# Mutating an antibody Fv against a prophage protein

The target was a prophage protein: MEIINMKTIAYQTIKSIADIKLVTTSYPDTFTVYPVAIYSTQHKSHFRDSDMNELLTKWTITIDLFLDQGSLTGITNQLIAKFSAMGFSNDVGDENLSGISRVFIKFTGIVDNAMNRVYEK

The starting Fv, with heavy chain (HC) and light chain (LC) each numbered sequentially: VH: QVQLVQSGAEVKKPGSSVKVSCKASGGNFLQSLNHWVRQAPGQGLEYLGYILPIFGIKNYNEKFKGRVTITADKSTSTAYMELSSLRSEDTAVYYCARDDGGDEDSPLEYWGQGTMVTVSS VL: DVVMTQSPLSLPVTLGQPASISCRSSQSLLDGDGNNYLYWFQQRPGQSPRRLIYKGSNRQSGVPDRFSGSGSGTDFTLKISRVEAEDVGVYYCMQDFQGPQTFGQGTKLEIK

Predicted structure:
Amino acid sequence: MEIINMKTIAYQTIKSIADIKLVTTSYPDTFTVYPVAIYSTQHKSHFRDSDMNELLTKWTITIDLFLDQGSLTGITNQLIAKFSAMGFSNDVGDENLSGISRVFIKFTGIVDNAMNRVYEK
Amino acid sequence: QVQLVQSGAEVKKPGSSVKVSCKASGGNFLQSLNHWVRQAPGQGLEYLGYILPIFGIKNYNEKFKGRVTITADKSTSTAYMELSSLRSEDTAVYYCARDDGGDEDSPLEYWGQGTMVTVSS
Amino acid sequence: DVVMTQSPLSLPVTLGQPASISCRSSQSLLDGDGNNYLYWFQQRPGQSPRRLIYKGSNRQSGVPDRFSGSGSGTDFTLKISRVEAEDVGVYYCMQDFQGPQTFGQGTKLEIK
Repeated sequence: MEIINMKTIAYQTIKSIADIKLVTTSYPDTFTVYPVAIYSTQHKSHFRDSDMNELLTKWTITIDLFLDQGSLTGITNQLIAKFSAMGFSNDVGDENLSGISRVFIKFTGIVDNAMNRVYEK
Repeated sequence: QVQLVQSGAEVKKPGSSVKVSCKASGGNFLQSLNHWVRQAPGQGLEYLGYILPIFGIKNYNEKFKGRVTITADKSTSTAYMELSSLRSEDTAVYYCARDDGGDEDSPLEYWGQGTMVTVSS
Repeated sequence: DVVMTQSPLSLPVTLGQPASISCRSSQSLLDGDGNNYLYWFQQRPGQSPRRLIYKGSNRQSGVPDRFSGSGSGTDFTLKISRVEAEDVGVYYCMQDFQGPQTFGQGTKLEIK
């Protein structure tokens, strides 16, 4: 039984936000486009049945947002809304790096591969 | 091999709505983007939007937002596009198109046969 | 929206000769991982579109090797090394970098 690929789903979810101009997995040496989202995913088995099917997978999705002028609040709220609607919980941090706004978001959830659901914990 | 079979041609009056279906076989319907594209007679291609069925992630071209609704029936592997408040300029062939399931770098790989929608008074 | 501009819009070609179609985007389609989100489609008369090239230069399985894509960033080219009668149709470039996905105007290829 294959697990649900949250990396692909996360990419499409982030990309669906029109204000984000670049979605990528690698930090560029030089930032030339803003707003930019750099994301990564990690997962591990949370539960397997007696037939070795991975029924539950724990996923962590991290998104690092950068903006040269203005606020990331609108983008952040849209991301939280979309991933929360799936069932992910989140932790958010922000900072200013010499005039560049940065928001870091960590989404965590347990994905039920049989029922196509996400449990917050 | 992914195959997409669309519903038949429709003739509609201005102000009404049309709902076109796209039944998929093969591939991973739930984890693939299901796109809608139209082509007016003698004209180019115009993107309408998509659905990612597993979590109902949708995105619409803003030109059509408010008039277009894209849905999916997971149990029948069928995507739908509904266009409301029809005008004569909505006369077009409507195509569904699909990515290869789970492959995020494969947009619009498979295409349906097209559905002619004619809007006339 | 990202604007995609094709040139030429009409391309009469002598059978067996090369053809070249240009596509220019209003912004770079290159991501931080080195991928160009540029795609080429062929629509033969009376048929659904068919994808030829993905991510700028990768030929779709089943597409003859006389078709090639090149370019990066904002400037892309589709080449047909030796045009055959079956190549008649309209060719579209498309970007999938930023929503909504947008197409070029199309280039109608005809045998003269």

All structures and binding effects described here were predicted, and none was measured.

## HC CDR2 and LC CDR3

The first design combined HC Ile57 to Leu with LC Gln98 to Arg. The isoleucine had rested against target Thr13 and Met86, while the glutamine had hydrogen-bonded to the backbone of target Ala18 and touched target Lys21. The pair ranked higher than the start and became the template, the design on which further mutations were made.

HC Leu57 traded target Met86 for Gln12 and kept Thr13. LC Arg98 preserved the glutamine's contacts, despite bringing a positive charge close to target Lys21. Leucine may have fitted the helix surface better, but neither mutation was tested alone.

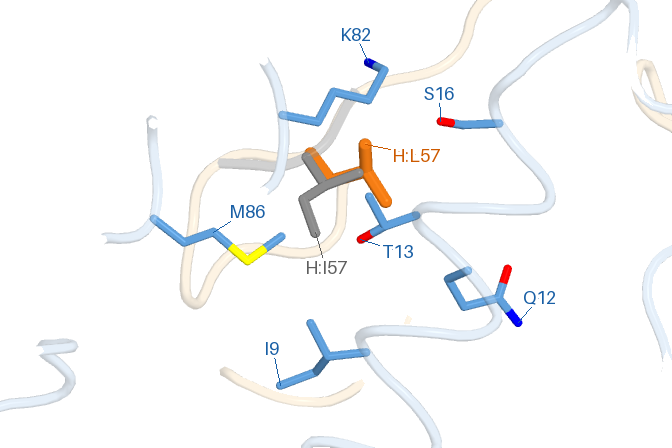
HC Ile57 to Leu, with the old side chain gray, the new one orange, and target Ile9, Gln12, Thr13, Ser16, Lys82 and Met86 blue. Each close-up shows one of several predicted models, with close polar atoms joined by dashes; a bond that most other predictions lack is treated as absent in the text.

HC Tyr50 to Phe removed the hydroxyl from a CDR2 residue that only grazed target Gln12 and Ser16. This design ranked far lower than the template. No reliable binding pose emerged. The hydroxyl may have supported the local structure or suited the polar surroundings, but its faint target contacts did not explain so large a drop.

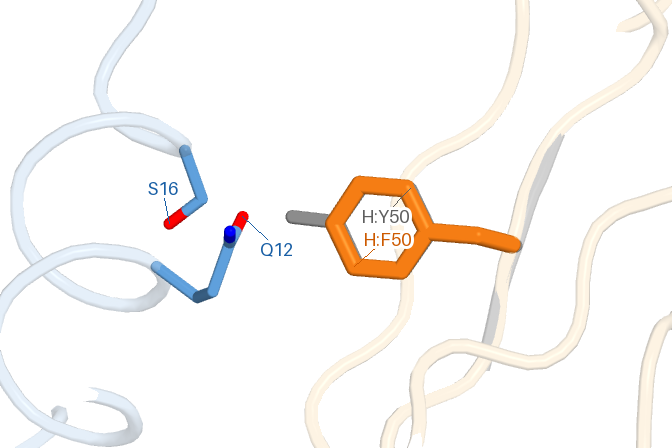
HC Tyr50 to Phe, overlaid on the template's pose, with target Gln12 and Ser16.

Further along that loop, HC Ile54 to Met changed a side chain nestled against target Ile4, Ile9 and Asn116. The result ranked far lower. Methionine still reached target Ile4 and Asn116 but lost Ile9. Elsewhere, HC Gln31 lost its hydrogen bond to target Asn5 and HC Leu57 left target Gln12, although LC Tyr37 gained contact with target Tyr11. Since both side chains are hydrophobic, the site probably favored isoleucine's compact, branched shape over a longer, flexible one.

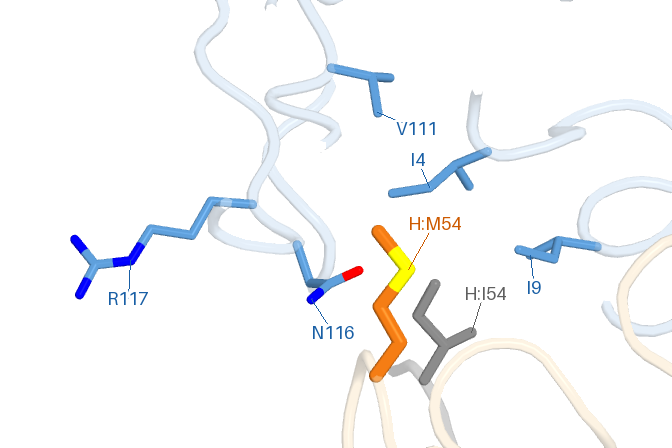
HC Ile54 to Met, with target Ile4, Ile9, Val111, Asn116 and Arg117.

## The CDR1 loops and their partners

LC Tyr37 to Trp enlarged a CDR1 ring that had just brushed target Tyr11. It ranked lower than the template. Tryptophan did settle against target Tyr11, so the contacts alone did not account for the loss. The larger ring may have been harder to accommodate among the antibody's own residues.

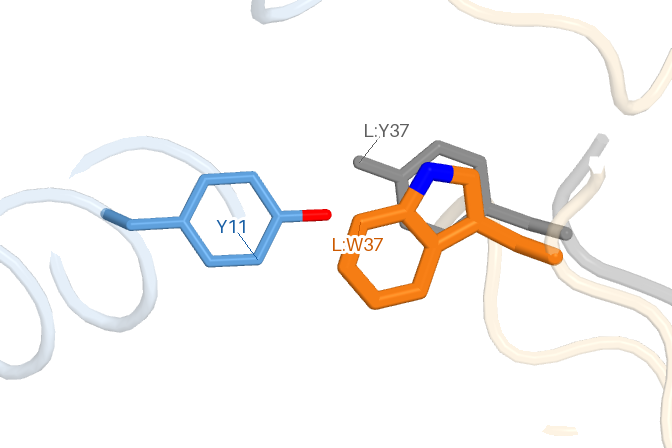
LC Tyr37 to Trp, beside target Tyr11.

The next design paired HC Gln31 to Tyr with LC Arg98 to Glu. The glutamine had touched target Ile4 and hydrogen-bonded to the backbone of target Asn5, and the arginine had bonded to the target Ala18 backbone beside Lys21. Together the mutations ranked far lower, and the Fv could not be placed with confidence.

Glutamate might look like a natural partner for a lysine. However, glutamine and arginine can both donate a side-chain hydrogen bond to a backbone carbonyl, which charged glutamate cannot. The bulky tyrosine could equally have been responsible.

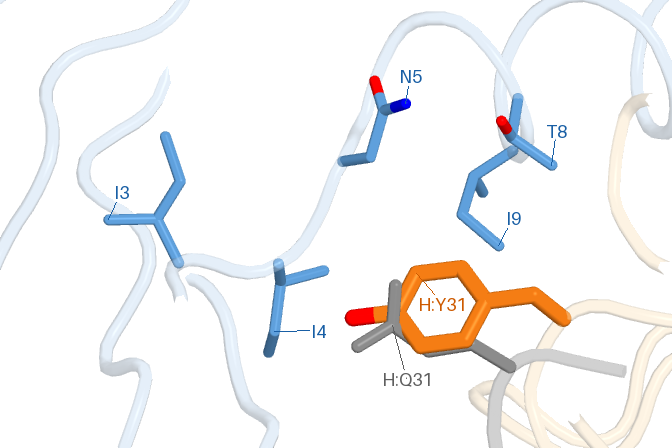
HC Gln31 to Tyr, with target Ile3, Ile4, Asn5, Thr8 and Ile9.

LC Gly32 to Ser came with LC Tyr37 to His. The glycine's backbone had hydrogen-bonded to target Thr24, and the tyrosine had skimmed target Tyr11. This combination ranked far lower. Serine also bonded to target Thr24 and histidine stayed in light contact with target Tyr11, but neighboring LC Asp33 lost its bonds to target Thr24 and to the backbone of Thr25 and Ser26. Replacing glycine may have reshaped the loop, though a role for histidine could not be excluded.

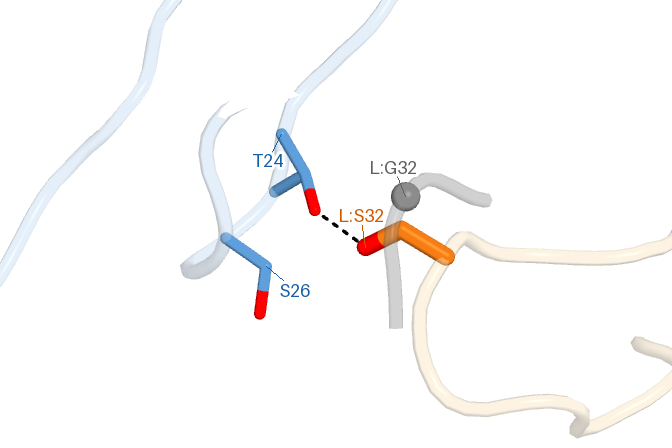
LC Gly32 to Ser, near target Thr24 and Ser26.

HC Leu30 to Asn and LC Asp31 to Met altered residues with only glancing contacts, the leucine with target Asn116 and the aspartate with target Leu22 and Thr24. The design ranked far lower and yielded no dependable pose. One or both original residues may have helped hold a CDR1 loop in shape.

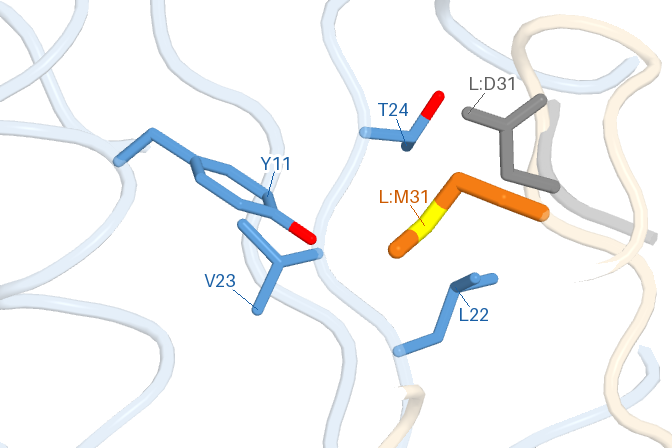
LC Asp31 to Met, with target Tyr11, Leu22, Val23 and Thr24.

Another design joined HC Gln31 to Phe with HC Ile54 to Glu. The glutamine had engaged target Ile4 and the Asn5 backbone, and the isoleucine had lain against target Ile4, Ile9 and Asn116. Compared with the template, it ranked far lower, and its binding geometry was uncertain. Phenylalanine's side chain could not replace the hydrogen bond, and glutamate brought charge to a largely hydrophobic site. Either could have been costly.

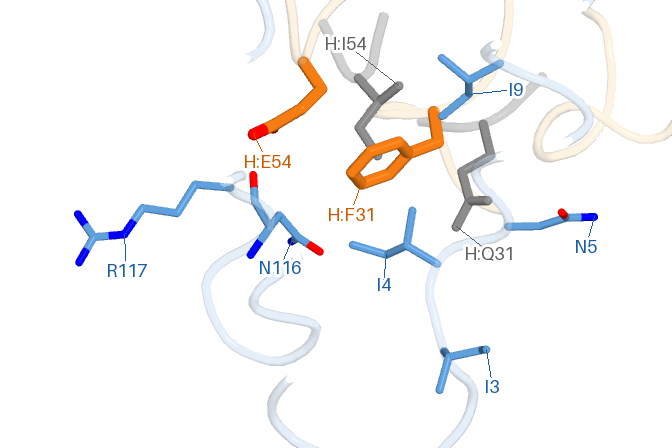
HC Gln31 to Phe and HC Ile54 to Glu, with target Ile3, Ile4, Asn5, Ile9, Asn116 and Arg117.

HC Leu30 to His was tried with LC Gly32 to Thr. The leucine had grazed target Asn116, and the glycine had bonded through its backbone to target Thr24. These mutations ranked far lower, leaving no trustworthy pose to inspect. As with serine, a side chain at LC position 32 may have distorted the loop, but both designs carried a second mutation.

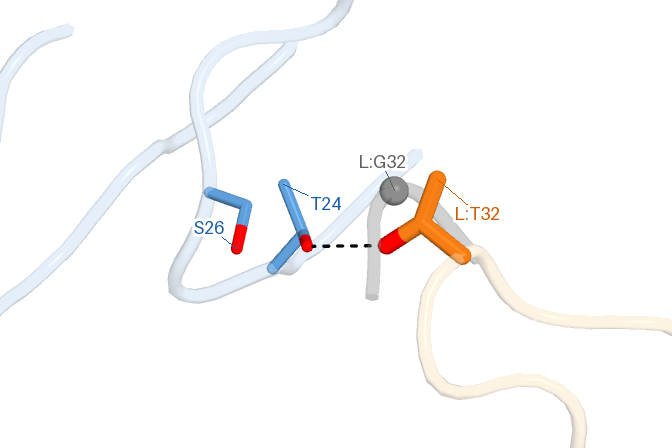
LC Gly32 to Thr, near target Thr24 and Ser26.

## The HC loops around the target's first helix

HC Leu30 to Phe was combined with HC Gly102 to Ala in CDR3. The leucine had lightly touched target Asn116, while the glycine had no consistent target contact. The pair ranked lower. Phenylalanine now pressed against target Asn116, and alanine met target Thr8 and made a backbone hydrogen bond to target Gln12. These gains did not explain the decline, and perhaps came at the cost of strain in one of the loops.

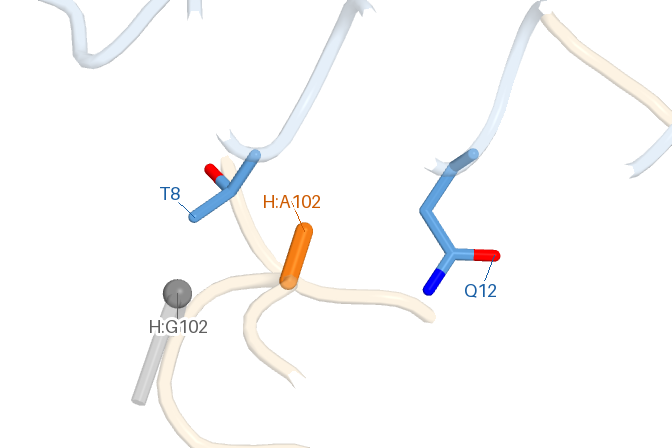
HC Gly102 to Ala, with target Thr8 and Gln12.

HC Leu30 to Thr accompanied HC Phe55 to His. Whereas the leucine only skimmed target Asn116, the CDR2 phenylalanine had sat among target Met6, Ile9, Met86 and Val118. This design ranked far lower, with no convincing model of the complex. The smaller, more polar histidine was probably a poor match for that greasy patch, although its effect could not be separated from threonine's.

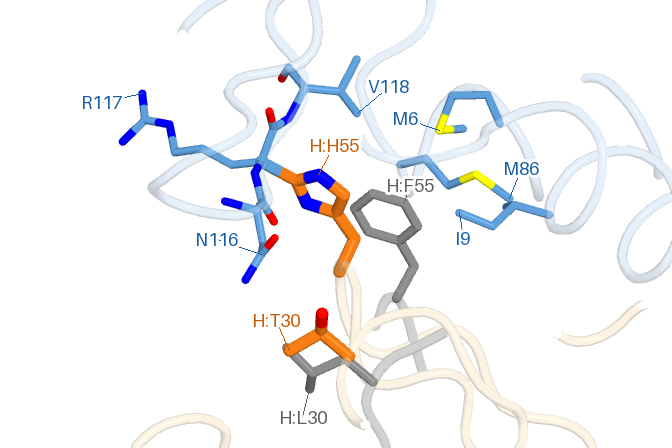
HC Phe55 to His and HC Leu30 to Thr, with target Met6, Ile9, Met86, Asn116, Arg117 and Val118.

## The LC contacts with the target backbone

LC Asp33 to Leu and LC Arg98 to Trp exchanged charged side chains for hydrophobic ones. The aspartate had hydrogen-bonded to target Thr24, Thr25 and Ser26, including backbone atoms of the latter two. The arginine had bonded to the target Ala18 backbone and leaned on Lys21. The double mutant ranked far lower.

Leucine touched target Thr24 and Pro28, and tryptophan lay against target Lys21, but neither kept the hydrogen bonds. LC Gly32 also lost its bond to target Thr24, and LC Phe97 left target Leu22. New packing appeared between HC Leu52 and target Gln12, HC Leu57 and target Ser16, and LC Asp31 and target Leu22. It apparently could not make up for the lost polar network.

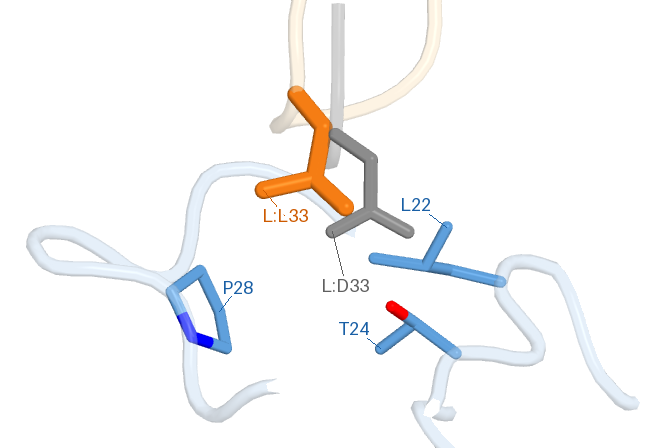
LC Asp33 to Leu, with the template overlaid on the new pose, near target Leu22, Thr24 and Pro28.

## HC CDR2 and CDR3

HC Leu57 to Asp put a charge where leucine had rested on target Gln12 and Thr13. It ranked lower than the template. Aspartate formed a salt bridge with target Lys82 but gave up leucine's contacts, and HC Ile54 lost touch with target Ile9. Packing along this helix seemed to be worth more than the ion pair.

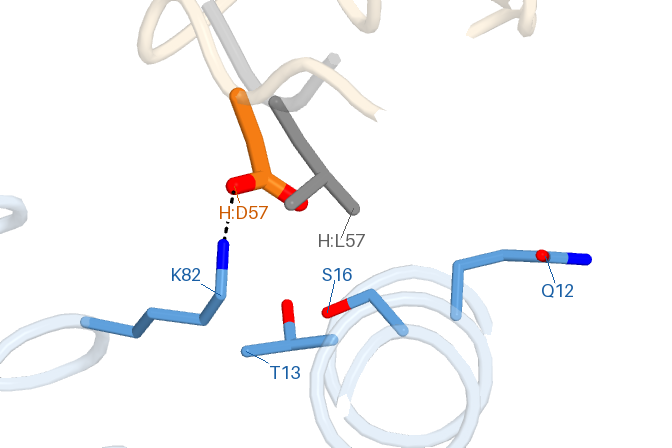
HC Leu57 to Asp, with target Gln12, Thr13, Ser16 and Lys82.

HC Glu104 to Pro changed a CDR3 residue that had no persistent contact with the target. This design ranked higher and became the new template. Proline made no lasting contact either, so any explanation was indirect. It may have stiffened the loop in a useful conformation, or helped by removing a charge from a very acidic stretch.

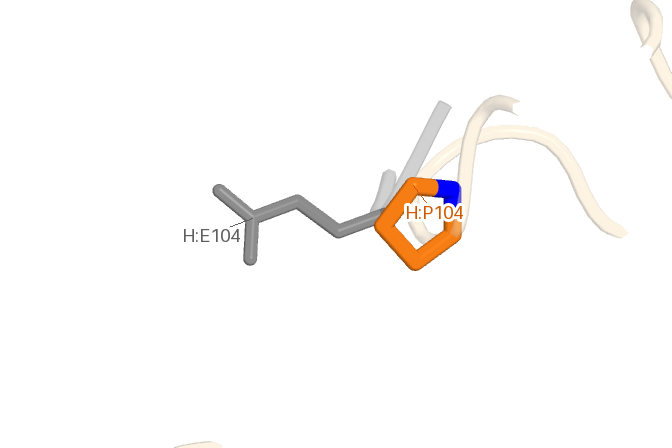
HC Glu104 to Pro, with no target residue close enough to be drawn.

## The whole interface

The best design carried HC Ile57 to Leu, HC Glu104 to Pro and LC Gln98 to Arg. It ranked far higher than the start, and its interface was predicted with confidence.

Its sequence was: VH: QVQLVQSGAEVKKPGSSVKVSCKASGGNFLQSLNHWVRQAPGQGLEYLGYILPIFGLKNYNEKFKGRVTITADKSTSTAYMELSSLRSEDTAVYYCARDDGGDPDSPLEYWGQGTMVTVSS VL: DVVMTQSPLSLPVTLGQPASISCRSSQSLLDGDGNNYLYWFQQRPGQSPRRLIYKGSNRQSGVPDRFSGSGSGTDFTLKISRVEAEDVGVYYCMQDFRGPQTFGQGTKLEIK

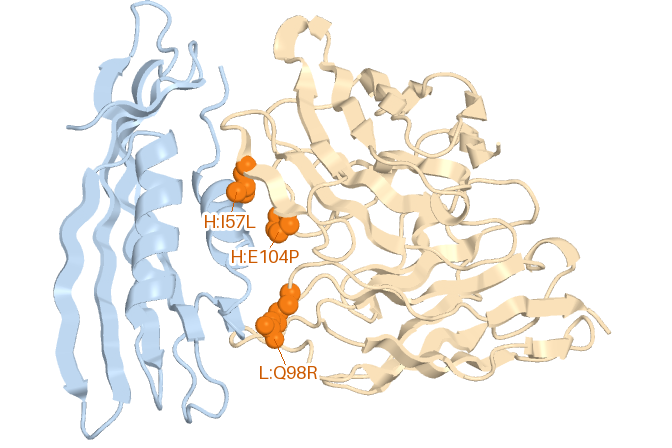
The final complex, with the target pale blue, the binder pale orange and the side chains that differ from the start as orange spheres.

On the HC side, the predictions favored closely fitting hydrophobic side chains: branched HC Ile54 against target Ile4 and Ile9, aromatic HC Phe55 in the patch around target Met6 and Met86, and aliphatic HC Leu57 along target Gln12 and Thr13. HC Gln31 added a hydrogen bond to the target backbone. Tyrosine at HC 50 and proline at HC 104 were preferred despite little or no direct contact.

On the LC side, they favored mostly polar contacts: LC Gly32 and Asp33 facing target Thr24 to Ser26, and a hydrogen-bond donor such as LC Arg98 reaching the target Ala18 backbone. These preferences, like those at HC 31 and 55, rested on paired mutations. The salt bridge from LC Asp96 to target Lys15 and the packing of LC Phe97 against target Leu22 were present in both the starting and best designs, but neither position was varied.

The predictions argued against placing charge in the hydrophobic HC contacts, swapping the LC hydrogen bonds for greasy side chains, and enlarging lightly contacting residues simply to touch more of the target.